Student: The target is a bacterial EAL domain-containing protein: MFTHHYQPIKSLNENRTELHIEALFRCEARNLFDQELLKKVPIEDQFDSIILQLKKLNRDFLVHFNVIPYITVEQLDSVYSVCLKRRVDPANVVIEVLEIGVVELQTLKHARNLGFKLALDDFGKGSSIENISTDFFFDFIKFDRSFLQSGVHLALISSLINDLQHFFPLTQFVLEGVESIGHYNFCKTLPLHYVQGFYLSKPLTIEELYMYNSKEKIAC

The starting minibinder is: STEKNEIFLKILIKLGKYIIKEGYPSSSRKNMKKKLLAFQGFATDDTKDDLKETLKELDEDDDDDD

In silico complex, binder last:
Amino acid sequence: MFTHHYQPIKSLNENRTELHIEALFRCEARNLFDQELLKKVPIEDQFDSIILQLKKLNRDFLVHFNVIPYITVEQLDSVYSVCLKRRVDPANVVIEVLEIGVVELQTLKHARNLGFKLALDDFGKGSSIENISTDFFFDFIKFDRSFLQSGVHLALISSLINDLQHFFPLTQFVLEGVESIGHYNFCKTLPLHYVQGFYLSKPLTIEELYMYNSKEKIAC
Amino acid sequence: STEKNEIFLKILIKLGKYIIKEGYPSSSRKNMKKKLLAFQGFATDDTKDDLKETLKELDEDDDDDD
């Protein structure tokens, strides 16, 4: 049996209240990633399981869905059909693509035409840098933890992010791997929109996410 | 457009400098070099020296004859 854990993506803009999360595939019995189980589950069934759980929150959400190793046009159409069946706006779904070059530009454009948001994951690792292009933008670019090195790279990283924001004005930037207050304070010096990592929240079970959501509602 | 590609080349040069400083493996440096060379025709007076230096530095770390 499979399930998902959910990791909050924290806005650095304190006025944002949307539930922004990443869905992480798990083997239910082991509470860990299982590639062999992942291969056996059709992508639309993985997605339908996520949507069924998240709809119980009775709250607007923005969920990142990882497509590993890639997604085809046919698979995108199947995920879109789940959105229609469950009455979920595709704009609340972020198709998160790894830096591998197997997802064709036409496939990414098809996802956008269906209304999905798109994220480029692990930016800053090796070949992920090759996936930026003059011909296409991602709604989110997620910087790898290597960008958390302070002092030596601050001016270069800040300049790079500013140039990327200028060139891709519709793209929002996330930095991953925030594991300490020091990391968090460093991120606040950068022109980032979001942060993610264990300092902010570990991946949550669906039950923990329900409690997390209930706490946010009470604080109103 | 030419202006868009000039700006994109500036971004690529900064990414190349980042790769060099982080000590990325040979495959990443070769891929970055290929991308820089594809855009080198868009170099301007403001970027041409940085481009040349970055290309040299990517090669220096790729000193494998294989």
């Amino acid at each position: 049996m499979f399930t998902h854990h959910y990791q909050p993506i924290k806005s650095l803009n304190e006025n944002r209240t949307e539930l922004h999360i990443e869905a992480l595939f798990r083997c239910e019995a082991r509470n860990l990633f299982d590639q062999e189980l992942l291969k056996k589950v059709p992508i639309e069934d993985q997605f339908d399981s996520i949507i069924l759980q998240l709809k119980k929150l009775n709250r607007d959400f923005l969920v990142h869905f990882n497509v590993i190793p890639y997604i085809t046009v046919e698979q995108l159409d199947s995920v879109y059909s789940v959105c229609l069946k469950r009455r979920v706006d595709p704009a609340n779904v972020v198709i998160e693509v790894l830096e591998i070059g197997v997802v064709e530009l036409q496939t990414l454009k098809h996802a956008r035409n269906l209304g999905f948001k798109l994220a480029l994951d692990d930016f800053g690792k090796g070949s992920s840098i090759e996936n930026i292009s003059t011909d296409f933008f991602f709604d989110f670019i997620k910087f790898d933890r290597s960008f958390l090195q302070s002092g030596v790279h601050l001016a270069l990283i800040s300049s790079l992010i500013n140039d990327l924001q200028h060139f891709f004005p519709l793209t929002q930037f996330v930095l991953e791997g925030v594991e300490s207050i020091g990391h968090y304070n460093f991120c606040k010096t950068l022109p980032l929109h979001y942060v993610q990592g264990f300092y902010l929240s570990k991946p949550l079970t669906i039950e923990e996410l329900y409690m997390y959501n209930s706490k946010e509602k009470i604080a109103c | 457009s030419t202006e868009k590609n000039e700006i994109f080349l500036k971004i690529l040069i900064k990414l190349g400098k980042y790769i060099i400083k982080e000590g990325y493996p040979s495959s990443s440096r070769k891929n970055m070099k290929k991308k820089l060379l594809a855009f080198q025709g868009f170099a301007t007076d403001d970027t041409k020296d940085d481009l040349k230096e970055t290309l040299k530095e990517l090669d220096e770390d790729d000193d494998d004859d294989d």

Tutor: All structures and outcomes here are computed predictions, not measurements.

Student: Is binding gained or reduced by changing the binder's tyrosine 18 to phenylalanine and glutamate 22 to tryptophan?

Tutor: Reduced, in the prediction. Phe18 still touches the target's Phe147 but lacks the hydroxyl that bonded to Ser146. Trp22 lies against the target's Gln149 and His153, without glutamate's hydrogen bond to that histidine. The new packing apparently doesn't repay the losses, and the starting design remains the running best.

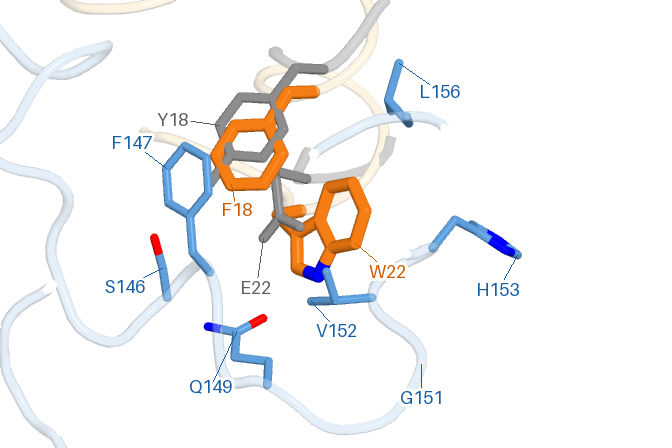
Tyrosine 18 to phenylalanine and glutamate 22 to tryptophan near target Ser146, Phe147 and His153, with old side chains gray, new ones orange and target residues blue. These views use one predicted model apiece and draw its polar contacts as dashes; the description keeps to bonds found in a majority of the models.

Student: Is phenylalanine 8 to serine, with asparagine 31 to tyrosine, predicted to improve on the running best?

Tutor: No, it is a large step backward, with no reliable bound structure. Phe8, in the binder's first helix, rests against the target's Ile132, Ser133, Thr134 and Phe167, a surface serine is too small to cover. Asn31, in the second helix, hydrogen bonds to target Glu130, so its replacement may also matter.

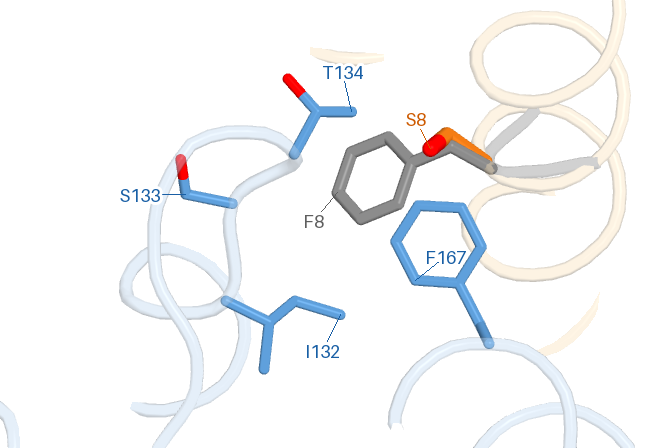
Phenylalanine 8 to serine, overlaid on the earlier pose, beside target Ile132, Ser133, Thr134 and Phe167.

Student: Would a mutant with lysine 4 to glycine, glutamate 22 to proline and phenylalanine 39 to lysine outcompete the running best?

Tutor: No, it would plausibly lose badly; the prediction cannot place it with confidence. Glycine removes a side chain that reaches the target's Thr134 and Phe167, and Lys39 puts a charge where a ring met Thr134. Glycine and proline also tend to destabilize helices, and both land in the first one.

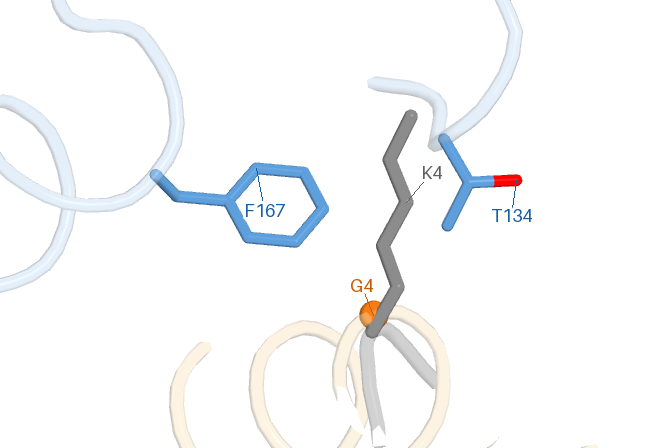
Lysine 4 to glycine, overlaid on the earlier pose, near target Thr134 and Phe167.

Student: Do we gain or lose binding with lysine 21 to alanine, tyrosine 24 to methionine and asparagine 31 to alanine?

Tutor: We gain, by prediction, so this becomes the running best. Ala21 hydrogen bonds through its backbone to target His153. Met24, in the loop, keeps contact with target Lys125 but gives up tyrosine's bond to the Gly124 backbone. Ala31 trades a bond to target Glu130 for packing against it and Ile129. Alanines may steady both helices, though no single substitution can claim the credit.

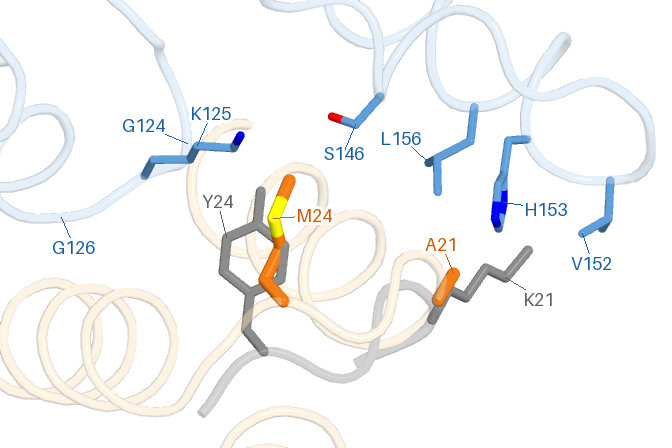
Tyrosine 24 to methionine and lysine 21 to alanine, with target Gly124, Lys125 and His153.

Student: Is a mutant with phenylalanine 8 to tyrosine, glutamate 22 to tyrosine and serine 28 to alanine expected to be an improvement?

Tutor: No, it is predicted to be much worse. Tyr8 adds a hydrogen bond to the target's Ile132 backbone, and Tyr22 meets its Ser146. But Ala28 cannot keep serine's bond to the target's Gly126 backbone, and binder Ala31 and Lys35 both lose contact with target Ile129. That suggests a loosened hold by the second helix.

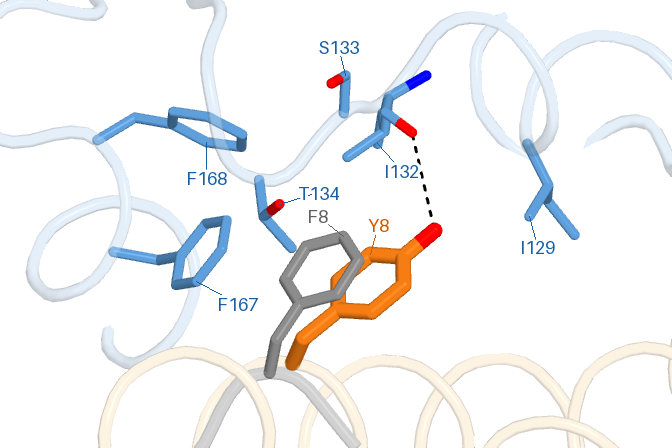
Phenylalanine 8 to tyrosine among target Ile132, Thr134 and Phe167.

Student: Would lysine 14 to isoleucine, plus methionine 24 to isoleucine, outcompete the running best?

Tutor: No, the prediction has it far behind. Lys14 lays its carbon chain along the target's Leu156 and Leu160, while its charged tip bonds to Ser159 and Asp163. Isoleucine keeps only the leucine contacts, and Ile24 loses target Lys125. Binder Lys10 takes over the salt bridge to Asp163, apparently without making up the difference.

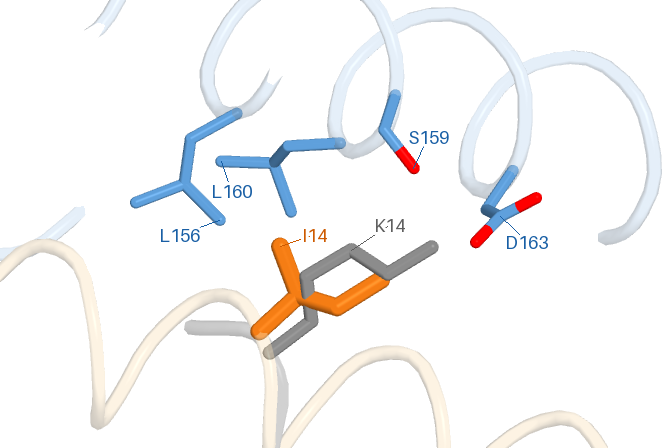
Lysine 14 to isoleucine beside target Leu156, Ser159, Leu160 and Asp163.

Student: Does binding rise or fall with isoleucine 7 to methionine and phenylalanine 8 to glutamate?

Tutor: It is predicted to fall sharply. Met7 keeps target Phe167 and reaches Asp163, but Glu8 holds only Phe167 of the ring's former partners. A carboxylate probably suits this largely nonpolar patch poorly. Binder Ser28 and Lys35 also lose their hydrogen bonds to the target's backbone.

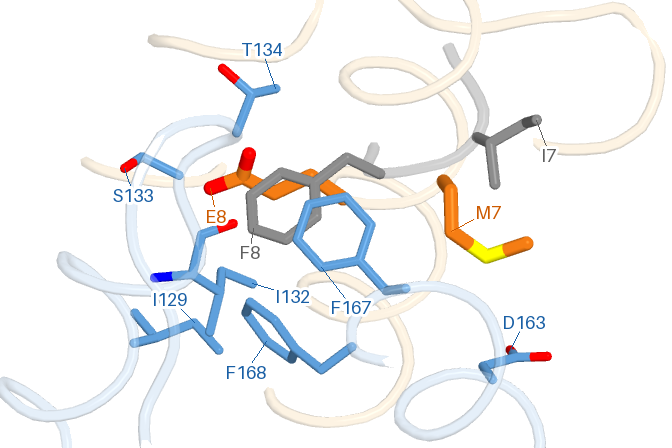
Phenylalanine 8 to glutamate and isoleucine 7 to methionine near target Ile132, Asp163 and Phe167.

Student: Is the running best predicted to improve with phenylalanine 8 to serine, alanine 21 to asparagine and serine 27 to tyrosine?

Tutor: No, this is a major setback, and no trustworthy pose emerges. Binder Ser27 had no stable contact to lose, while Ala21 bonded to target His153. Both mutants carrying Ser8 fare this way with different companions, which points toward the missing ring without proving it.

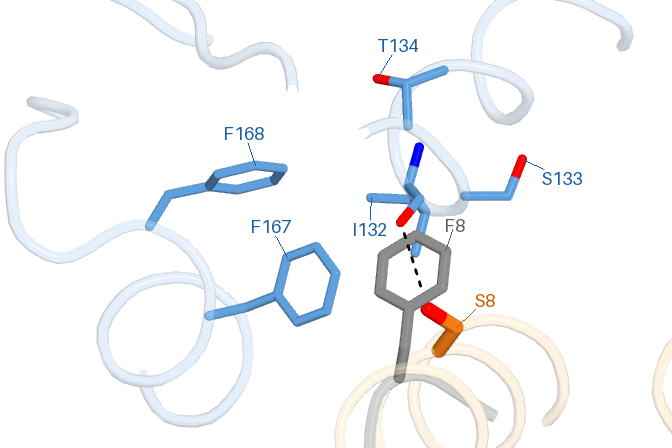
Phenylalanine 8 to serine, with target Ile132, Ser133, Thr134 and Phe167.

Student: Would leucine 15 to asparagine, together with lysine 35 to tyrosine, beat the running best?

Tutor: No, it would plausibly lose heavily, as its modelled placement is uncertain. Leu15 sits against target Phe123, an oily neighbour for a polar amide. Lys35 runs along the target's Ile129 and Ile132, bonding to the latter's backbone, and a rigid ring may fit there less well than a flexible chain.

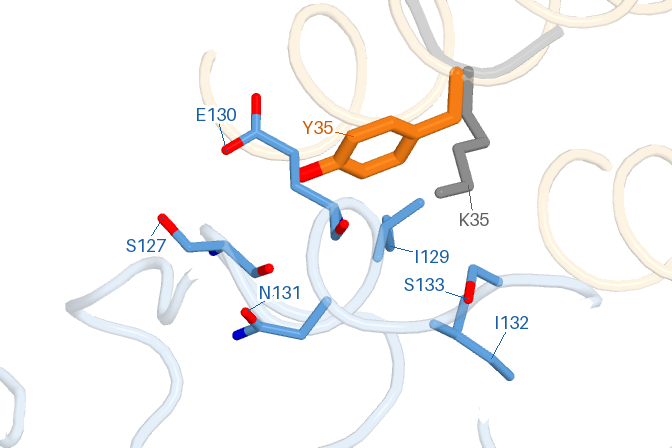
Lysine 35 to tyrosine, overlaid on the earlier pose, near target Ile129, Glu130 and Ile132.

Student: Is binding gained or reduced with phenylalanine 8 to isoleucine, glutamate 22 to aspartate and lysine 34 to arginine?

Tutor: Greatly reduced, according to the prediction. Ile8 keeps the target's Ser133 and Phe167 but loses Ile132 and Thr134, so being hydrophobic may not be enough here. Asp22 touches target His153, and Arg34 finds no lasting partner. Binder Lys35 gains a salt bridge to target Glu130, but Lys4 and Ser28 lose their bonds to the target's backbone.

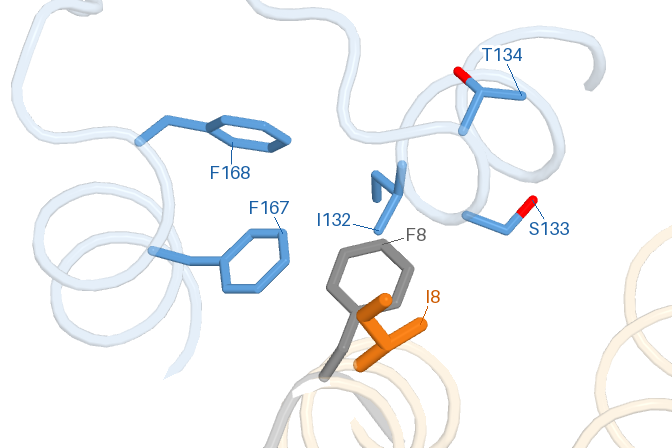
Phenylalanine 8 to isoleucine against target Ile132, Ser133, Thr134 and Phe167.

Student: Are glutamate 22 to asparagine and alanine 31 to asparagine predicted to be an improvement?

Tutor: No, they come out roughly equal, and the running best stays. Asn22 bonds to target Ser146 and touches Val152, where glutamate only grazed the surface. Asn31 bonds to the target's Gly126 backbone and keeps Ile129, but loses Glu130. The new hydrogen bonds may merely replace ones made with water.

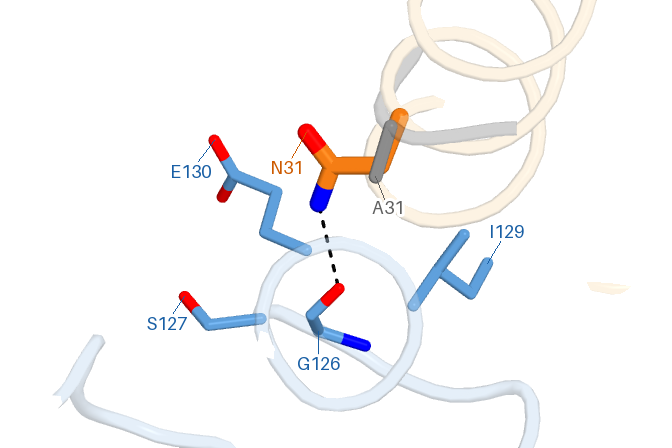
Alanine 31 to asparagine near target Gly126, Ile129 and Glu130.

Student: Would a mutant with lysine 14 to tryptophan and methionine 24 to threonine outcompete the running best?

Tutor: No, it is expected to trail by a wide margin. Trp14 covers the target's Leu156, Ser159 and Leu160 and hydrogen bonds to Asp163, but cannot form a salt bridge. Thr24 has no consistent target contact. Both mutants that remove the charge at 14 also shorten residue 24, so the two effects cannot be separated.

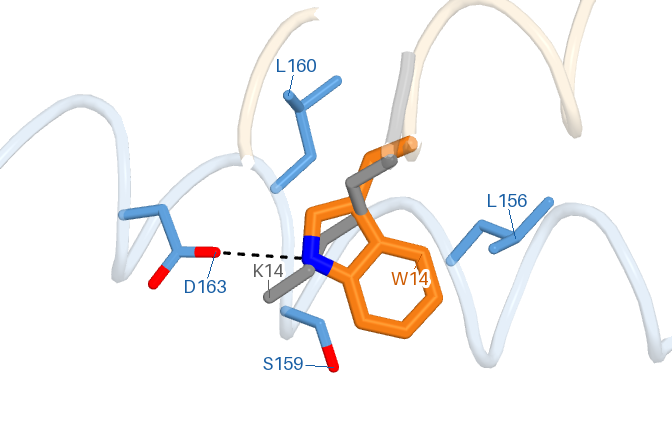
Lysine 14 to tryptophan beside target Leu156, Ser159, Leu160 and Asp163.

Student: Do lysine 4 to glutamine, alanine 21 to threonine and lysine 35 to asparagine raise or lower binding?

Tutor: They lower predicted binding steeply, leaving no dependable pose. Gln4 lacks the charge of the lysine that bonded to the target's Thr134 backbone. Asn35 is probably too short and polar to lie along target Ile129, and threonine suits a helix less well than alanine.

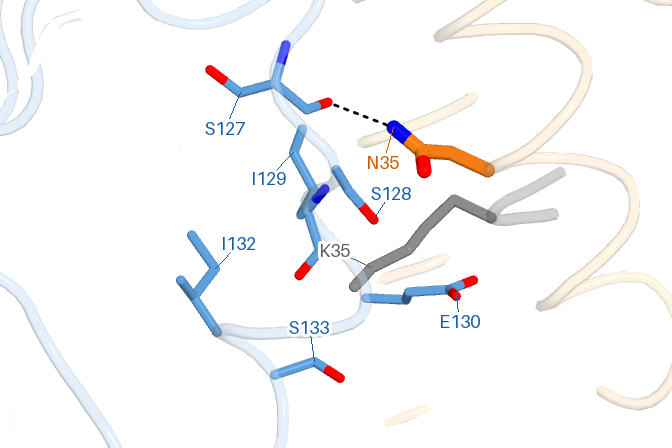
Lysine 35 to asparagine near target Ile129, Glu130 and Ile132.

Student: Is lysine 4 to arginine, with lysine 35 to methionine, predicted to improve on the running best?

Tutor: Yes, it is a predicted improvement, and both are carried forward. Arg4 keeps the bond to the target's Thr134 backbone and adds one to that of Phe167. Met35 gives up the bond to target Ile132 and settles against Ile129 and Glu130, while binder Leu15 regains Ile129. A long, flexible chain may matter more at 35 than a charge, although arginine could account for the gain.

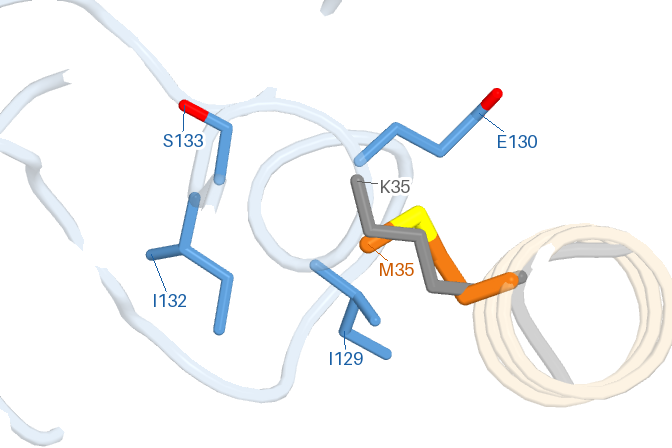
Lysine 35 to methionine with target Ile129, Glu130 and Ile132.

Student: Would phenylalanine 8 to isoleucine, isoleucine 11 to arginine and methionine 35 to lysine outcompete this running best?

Tutor: No, it would plausibly lose by a lot, with no convincing complex predicted. Ile11 nestles against the target's Asp163, Leu164 and Phe167. Arginine might seem a match for the aspartate, but it probably brings bulk and charge between hydrophobic neighbours. The mutant also loses the ring at 8 and undoes Met35.

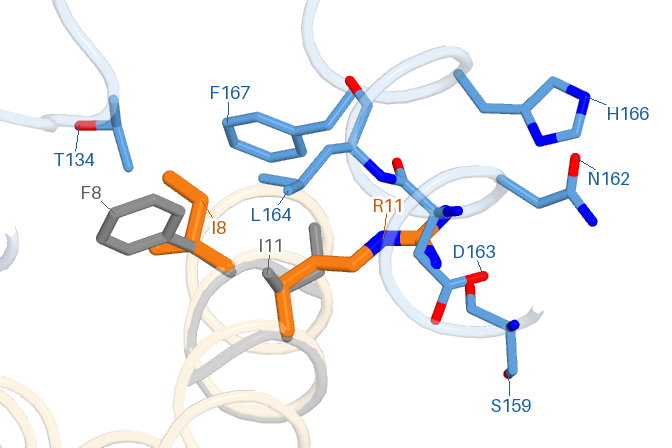
Isoleucine 11 to arginine and phenylalanine 8 to isoleucine, overlaid on the earlier pose, near target Asp163, Leu164 and Phe167.

Student: Is binding gained or reduced with tyrosine 18 to leucine and glutamate 22 to leucine?

Tutor: Gained, in the prediction, making this the running best. Leu18 gives up the bond to target Ser146 but contacts Leu156 and Ile157 as well as Phe147. Leu22 packs against the target's Phe147, Gln149 and Ser150, and binder Met24 now reaches Ser146. The Phe18 and Trp22 mutant lost the same bond and fared worse, so two leucines may fit better than two rings, though the backgrounds differ.

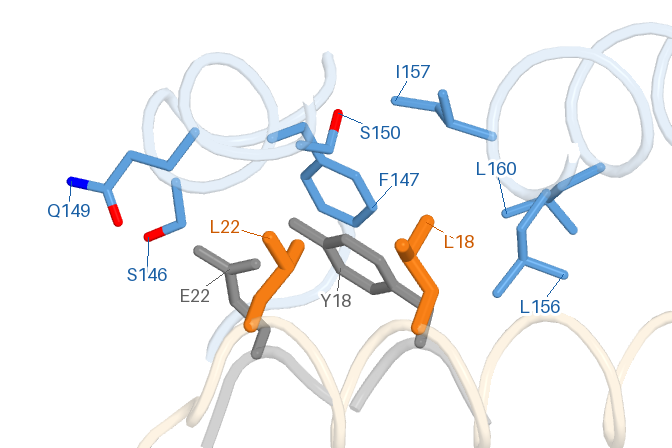
Tyrosine 18 to leucine and glutamate 22 to leucine among target Phe147, Gln149, Ser150, Leu156 and Ile157.

Student: Which design is best overall?

Tutor: That one, which is predicted to bind far better than the start and has a confidently modelled interface. It carries Arg4, Leu18, Ala21, Leu22, Met24, Ala31 and Met35, and its sequence is: STERNEIFLKILIKLGKLIIALGMPSSSRKAMKKMLLAFQGFATDDTKDDLKETLKELDEDDDDDD

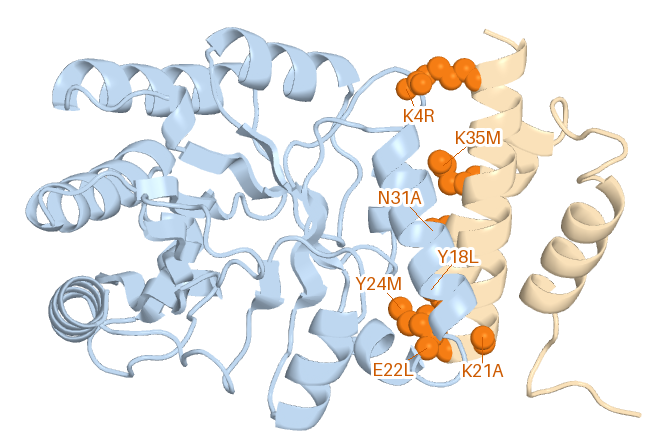
The final complex, with the target pale blue, the binder pale orange and side chains that differ from the start as orange spheres.

Student: What does this target want from a binder?

Tutor: The predictions favor a hydrophobic face on the binder's first helix: Ile7, Phe8 and Ile11 around target Phe167, Leu15 against target Phe123, Ile129 and Leu160, and Leu18 and Leu22 around target Phe147. They favor long, positive side chains alongside it, with Arg4 bonding to the target's Thr134 backbone and Lys14 pairing with its Asp163.

Elsewhere they favor a small residue at 21, methionine in the loop at 24, and Ser28 bonding to the target's backbone at Gly126. Ala31 and Met35 supply nonpolar cover for target Ile129.

Substitutions are only tested in groups, so the cautions are inferences. The predictions argue against replacing Phe8, putting polar groups at 11 or 15, removing the charge at 4 or 14, shortening residue 24, placing asparagine or tyrosine at 35, or introducing glycine or proline into the first helix.